# Fitting a nanobody to an Arm DNA-binding domain

How can a binder cover hydrophobic side chains while accommodating the charges and backbone polar groups beside them? That is the problem at this site on the Arm DNA-binding domain-containing protein of Vibrio parahaemolyticus, where strands meet helices bearing several glutamates.

Target sequence: MTITERALKSKNNFPTDKPHQDLADGGGLLARFYKSGKISFCYRFRWQGKQAILTIGTYPQVSLKEAREVHREAKKMLARENEHPLLCTMEQA

Starting nanobody: QVQLQESGGGLVQPGGSLRLSCAASGLLLFLYQSSWYRQAPGKERELVATTDLAPSRAQYADSVKGRFTISRDNAKNTVSLQMNSLKPEDTAVYYCNLEPLLEGEDEEYWGQGTQVTVSS

Predicted starting complex, target first:
Amino acid sequence: MTITERALKSKNNFPTDKPHQDLADGGGLLARFYKSGKISFCYRFRWQGKQAILTIGTYPQVSLKEAREVHREAKKMLARENEHPLLCTMEQA
Amino acid sequence: QVQLQESGGGLVQPGGSLRLSCAASGLLLFLYQSSWYRQAPGKERELVATTDLAPSRAQYADSVKGRFTISRDNAKNTVSLQMNSLKPEDTAVYYCNLEPLLEGEDEEYWGQGTQVTVSS
Repeated sequence: MTITERALKSKNNFPTDKPHQDLADGGGLLARFYKSGKISFCYRFRWQGKQAILTIGTYPQVSLKEAREVHREAKKMLARENEHPLLCTMEQA
Repeated sequence: QVQLQESGGGLVQPGGSLRLSCAASGLLLFLYQSSWYRQAPGKERELVATTDLAPSRAQYADSVKGRFTISRDNAKNTVSLQMNSLKPEDTAVYYCNLEPLLEGEDEEYWGQGTQVTVSS
């Protein structure tokens, strides 16, 4: 299931004690609905054997379209880093 | 080792332009929120410009809106500040700052600063 503008605009009450609920858009992109009503776009990915979560920005200041564009660019940057690491130390990796 | 190196400061006449650059090593810039701060003698350090992954989210201090532009080049691992129509009150040491965007990370980084002097 993908994120829709209707879901983002509904401003749902958070129904549980959980601090947030996530709605996935695929490829690790998600919208995080906080109990406060805040909606953030996040990118969840695996990095160096661990799960990482990158904050993209807050809806509606960051639109769904922009979040998808950032997600695409982040995937490209991470793919490039896996092939030609920039994070490698001054010593060989 | 994480290092931030600012460059591009100097002496310029009022109305002139400078472009500051902050080159990062030891980290991936796109995993950070990038900001420029400045501190004039006898004043508190103030936020000048900030941006993150979404370029439409660039924000500026009121005193520099329309004159300064923050930009980033993720492939070159640099963030820049284009400063146009400079005024004497823009005189300060300018610092780049990186705050993590990864959840669970909290270490921020600062450059050593570059002096900008606007004087006739």

All structures and binding outcomes here are computed, not measured. Each candidate is made from and compared with the template, the best design so far. Numbering is sequential along each chain rather than by an antibody scheme, and residues belong to the binder unless marked as the target's.

## L28T/L31F

In CDR1, L28 rests against target W47, E81, L86 and L87, and L31 against target L54. What follows from shrinking one and enlarging the other?

Prediction: The candidate ranks lower and is dropped. T28 hydrogen-bonds to target E81 and F31 adds target L78, but the binder shifts. Lost hydrophobic contact at 28 may outweigh these gains.

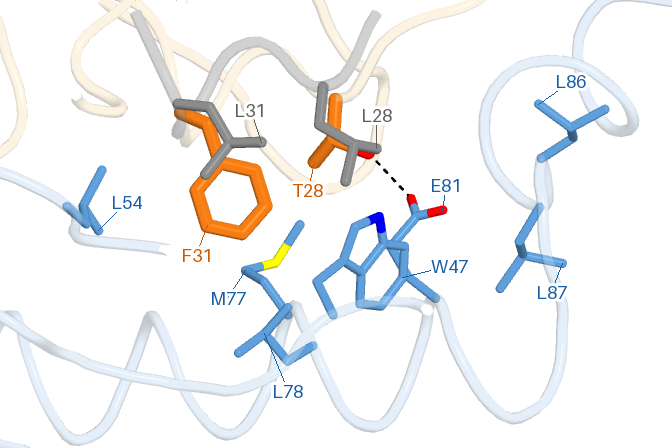
L28T/L31F near target W47, L54, L78 and E81, with old side chains gray, new ones orange and target residues blue. In every panel, a dashed line is a polar contact in that particular model; only those that persist from model to model count as bonds in the text.

## F30I/R57T/E103I

F30 contacts target L54, A74, M77 and L78, and R57 meets target V62. E103 pairs backbones with target I53 and forms a salt bridge to target R32. How does removing a ring and two charges fare?

Prediction: Predicted binding is stronger, and this becomes the template. I30 keeps the helix contacts, T57 makes only glancing ones, and I103 retains the backbone pairing without the salt bridge. A54 gains a backbone hydrogen bond to target I56, suggesting a closer fit, though no single mutation can be credited.

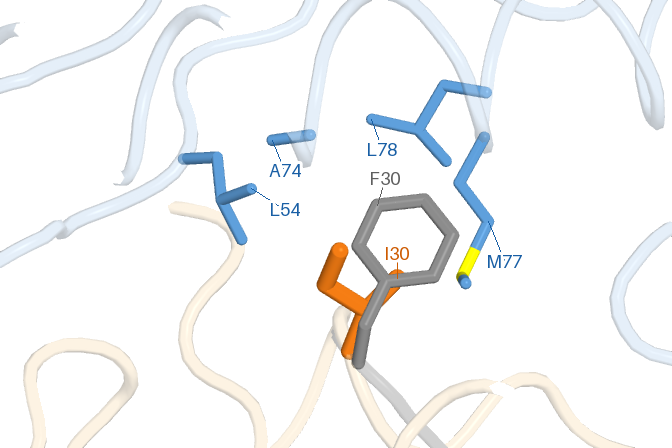
F30I beside target L54, A74, M77 and L78.

## P55E/E107D/E108D

P55 in CDR2 grazes target E66 and V70, while E107 and E108 in CDR3 have no lasting contact. What does adding one acid and shortening two do?

Prediction: The calculation disfavors it, so the template stays. E55 remains near target E66, where like charges may repel.

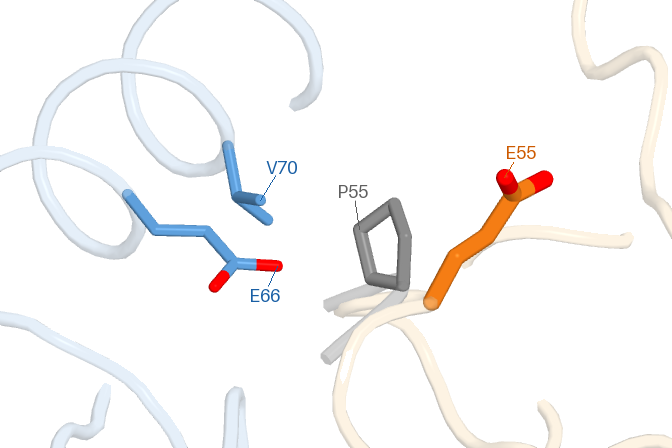
P55E near target E66 and V70.

## I30S/S56Y

I30 lies against target A74, M77 and L78, while S56 in CDR2 hydrogen-bonds to target Q61 and E66. How do serine and tyrosine compare in their places?

Prediction: The candidate ranks far lower and is discarded. No reliable binding pose emerges, so its contacts are unknown. Serine may give up hydrophobic packing, and tyrosine may crowd a polar site.

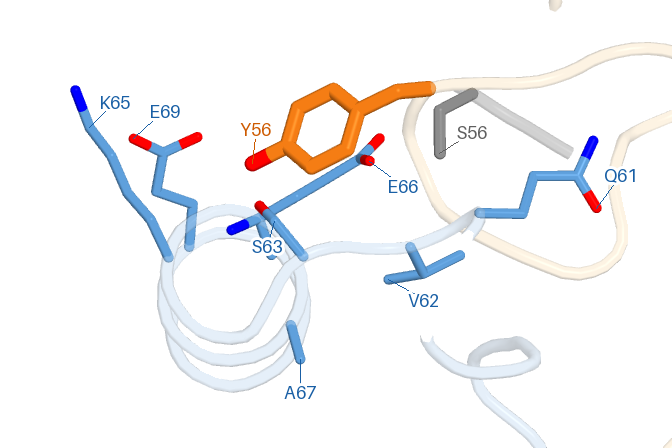
S56Y laid onto the template's pose, near target Q61, V62 and E66.

## S56R/I103F

S56 bonds to target Q61 and E66, and I103 in CDR3 lies along target I53. What happens when both grow?

Prediction: Predicted binding is much weaker, and neither is kept. R56 touches target E66 without serine's hydrogen bonds, and A54 loses its backbone bond. F103 preserves isoleucine's contacts, so suspicion falls on position 56, although the mutations are not separated.

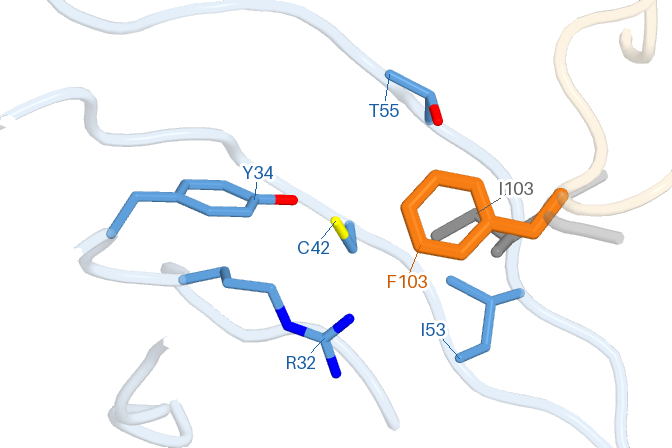
I103F near target R32, Y34 and I53.

## G26E/L31M

G26 in CDR1 skims target C88 and T89, while L31 sits against target L54 and L78. What do an acid and a flexible methionine bring?

Prediction: The pair is strongly disfavored and set aside. E26 only brushes target L87. M31 contacts target F45, W47 and L54, but L101 loses its hydrogen bonds to target T55. Repacking under CDR1 may disturb the strand pairing of CDR3.

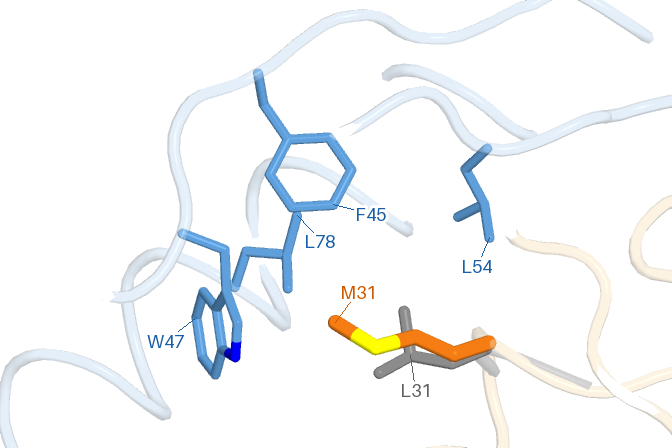
L31M among target F45, W47, L54 and L78.

## L28N/I103F

L28 covers target W47, E81 and L87, and I103 pairs with target I53. What is the effect of an amide at 28 and a ring at 103?

Prediction: The combination is predicted to be very harmful, and the template stands. The binder cannot be placed with confidence. A short polar residue may cover this patch poorly, as with T28, but F103 could contribute.

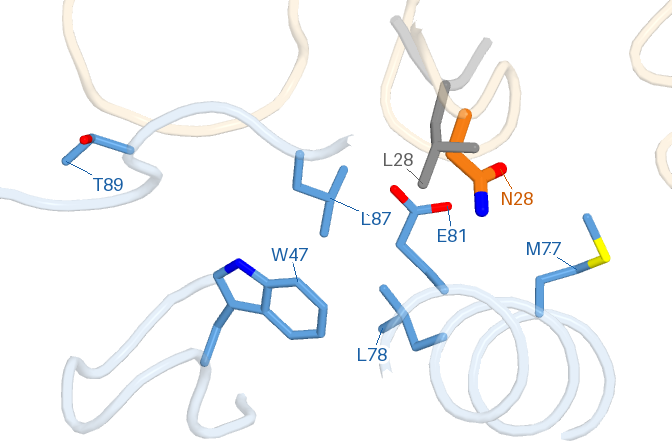
L28N near target W47, E81 and L87.

## S34A/E99V

Neither S34 in CDR1 nor E99 in CDR3 steadily touches the target. Does making them nonpolar matter?

Prediction: The candidate ranks higher and becomes the template. Neither new residue makes a lasting contact, so the interface does not explain the gain. Better packing within the nanobody is one possibility.

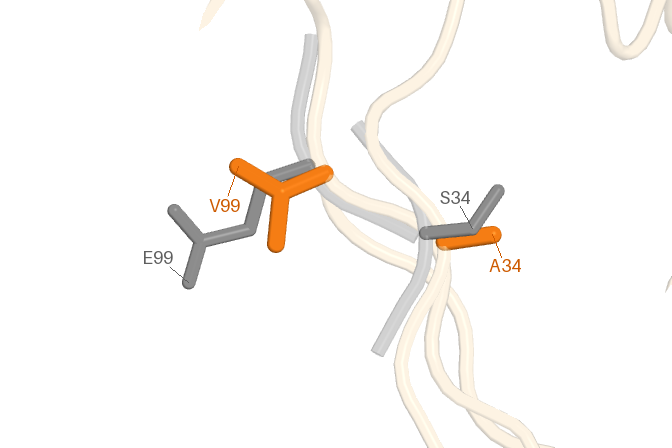
S34A/E99V, with no target residue close enough to draw.

## D52G/P100S

D52 in CDR2 just reaches target I56, and P100 in CDR3 has no steady partner. What comes of two more flexible residues?

Prediction: The calculation favors the pair, and both are carried forward. Neither holds the target directly. I30 and framework N74 gain contacts with target E73, while contacts with target I56 and that of I30 with target L78 disappear. This exchange offers no clear explanation, though the loops may be less strained.

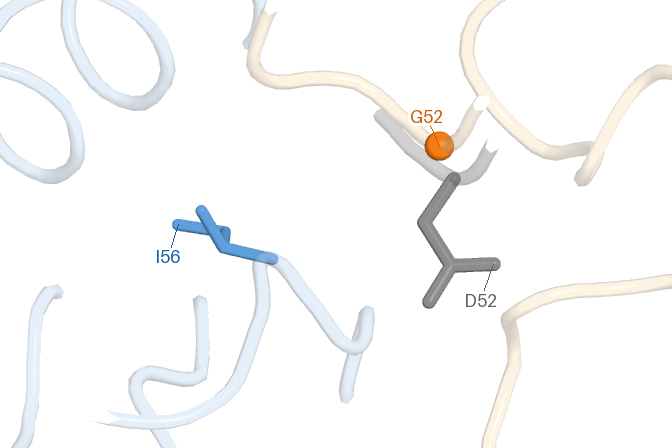
D52G near target I56.

## L27S/L101W

L27 in CDR1 brushes target L87 and M90, while the backbone of L101 in CDR3 hydrogen-bonds to target T55. How do serine and tryptophan fare?

Prediction: Predicted binding is far weaker, so both leucines stay. W101 leans on target L54 but loses the hydrogen bonds, and I30 and L31 lose packing. The large ring probably pulls CDR3 out of its strand pairing.

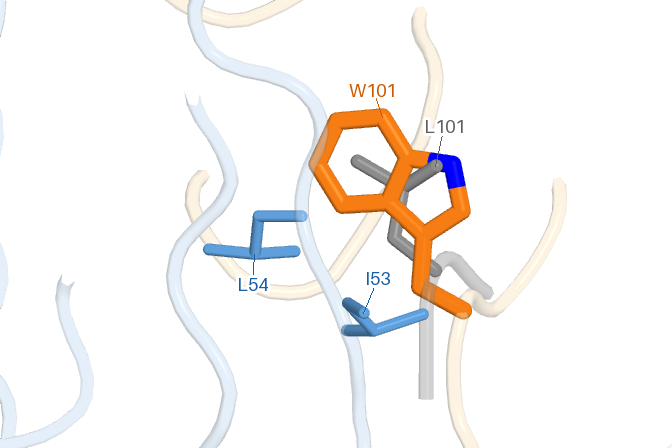
L101W near target I53 and L54, with the old binder laid onto the new pose.

## L28I/P55R

L28 now contacts target E81 and L87, and P55 lightly touches target E66. What do a leucine isomer and a positive charge change?

Prediction: The ranking is about the same, and the template is retained. I28 meets target W47 instead. R55 hydrogen-bonds to target E66 through its backbone, with no salt bridge. The mutations may be neutral or may offset each other.

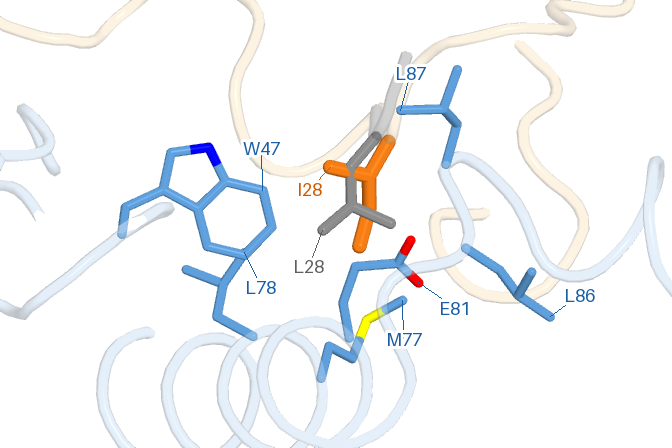
L28I near target W47, E81 and L87.

## L27F/L101V/I103F

L27 grazes target L87 and M90, while L101 and I103 pair with target T55 and I53, respectively. How do two rings and a valine compare?

Prediction: This candidate ranks lower and is not kept. Both backbone pairings survive, but V101 lacks leucine's additional bond to target T55. I30 trades target E73 and M77 for target L78, and L31 leaves target L54, suggesting a poorer overall fit.

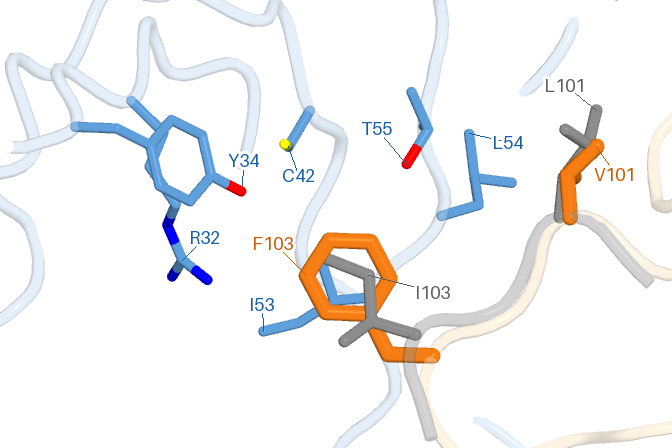
L101V/I103F beside target I53, L54 and T55.

## G26I/L28R

G26 skims target L87 and M90, and L28 rests on target E81 and L87. What results from isoleucine and arginine here?

Prediction: The pair is predicted to be harmless but no better, so the template stays. I26 has no steady contact. R28 forms a salt bridge with target E81 and bonds to the backbone of target M77, perhaps just repaying the cost of desolvating its charge.

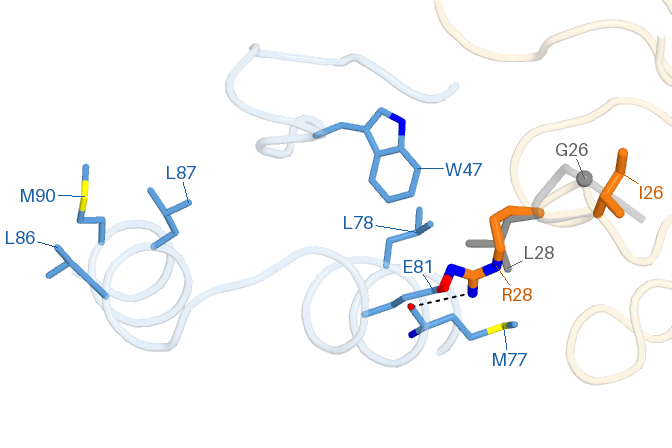
G26I/L28R near target M77, E81 and L87.

## G26T/L27F/L28F

G26 and L27 only graze target L87 and M90, while L28 contacts target E81 and L87. What does enlarging all three do?

Prediction: Predicted binding is essentially unchanged, and none is adopted. T26 has no lasting contact, both rings meet target L87, and F28 also touches target W47 and E81. L31 loses target L54, which may cancel the added packing.

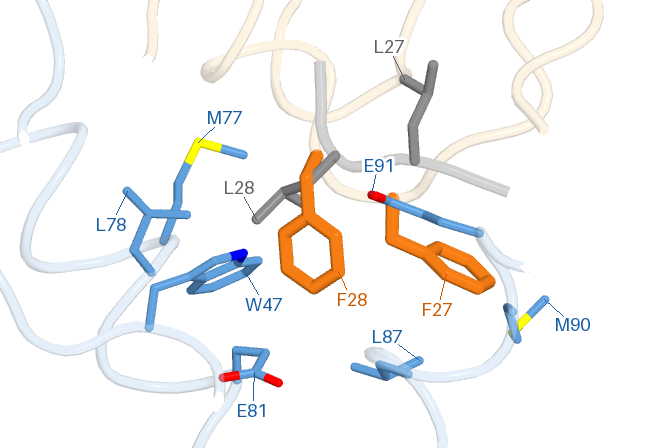
L27F/L28F near target W47, E81 and L87.

## A58I/E105D/E108N

A58 in CDR2 has no steady target contact, nor do E105 and E108 in CDR3. Does changing their size or charge register?

Prediction: The candidate ranks about level with the template, which stays. The new residues also lack lasting contacts, a likely reason.

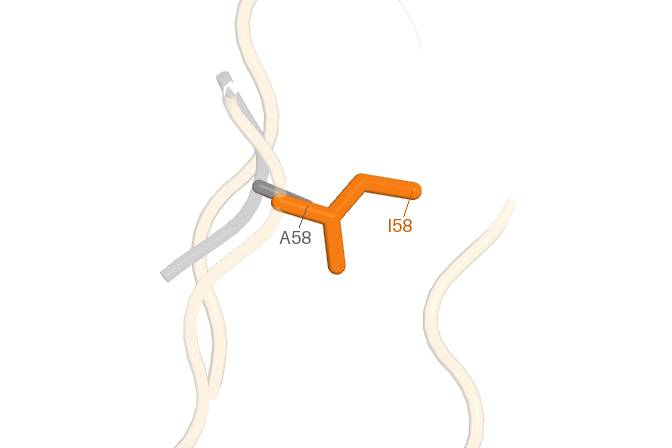
A58I, with no target residue near enough to show.

## L29F/A58I

L29 in CDR1, like A58, has no steady partner on the target. What does extra hydrophobic bulk at both do?

Prediction: The calculation shows no clear preference, and the template is kept. Neither new side chain engages the target. L28 exchanges target E81 for target L78, apparently an even trade.

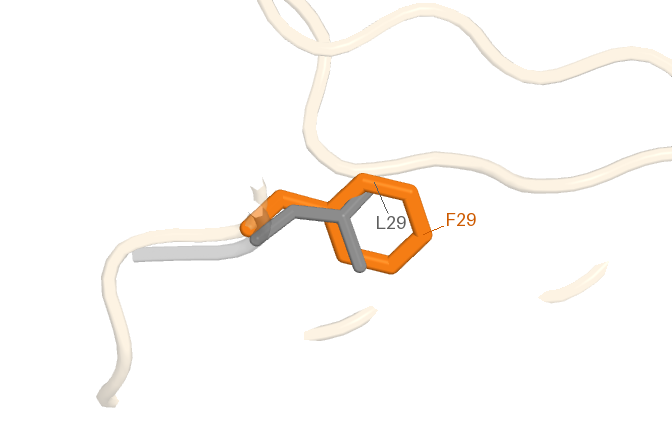
L29F, with no target residue within drawing range.

## What this target wants from a binder

The best design carries F30I/S34A/D52G/R57T/E99V/P100S/E103I. It ranks far above the start, with a confidently modelled interface.

Final nanobody: QVQLQESGGGLVQPGGSLRLSCAASGLLLILYQASWYRQAPGKERELVATTGLAPSTAQYADSVKGRFTISRDNAKNTVSLQMNSLKPEDTAVYYCNLVSLLIGEDEEYWGQGTQVTVSS

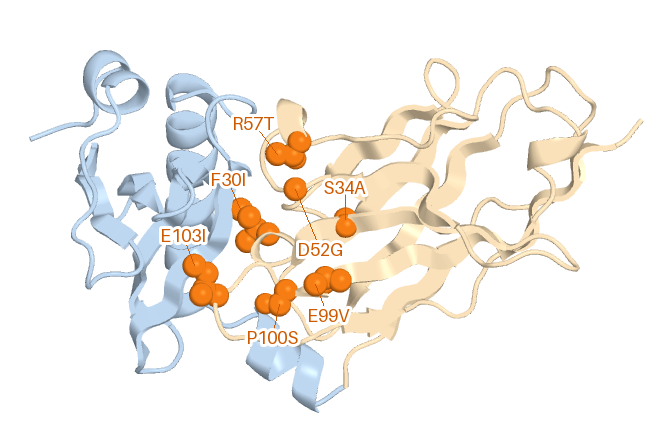
The final complex, with the target pale blue, the binder pale orange and side chains that differ from the start as orange spheres.

The predictions favor an aliphatic center. I30 covers target E73, A74 and M77, L31 meets target W47, L54 and L78, and L53 and L102 also close around target L54. Beside them, L101 and I103 pair backbones with the target strand, with no need for a salt bridge to target R32. Small A54 sits against target V62 and E66, while S56 hydrogen-bonds to target Q61 and E66, and N74 to target E73. Away from direct contact, the pairs A34/V99 and G52/S100 are favored for uncertain reasons.

Position 28 appears to accept hydrophobic or long side chains, including arginine, whereas candidates with short polar ones rank lower. The predictions also disfavor candidates with serine at 30, phenylalanine or methionine at 31, glutamate at 55, bulk at 56, tryptophan or valine at 101, or phenylalanine at 103. Each appears only alongside other mutations, so individual blame is tentative. Overall, the predictions favor preserving the central packing, strand pairing and S56 hydrogen bonds over adding contacts at the rim.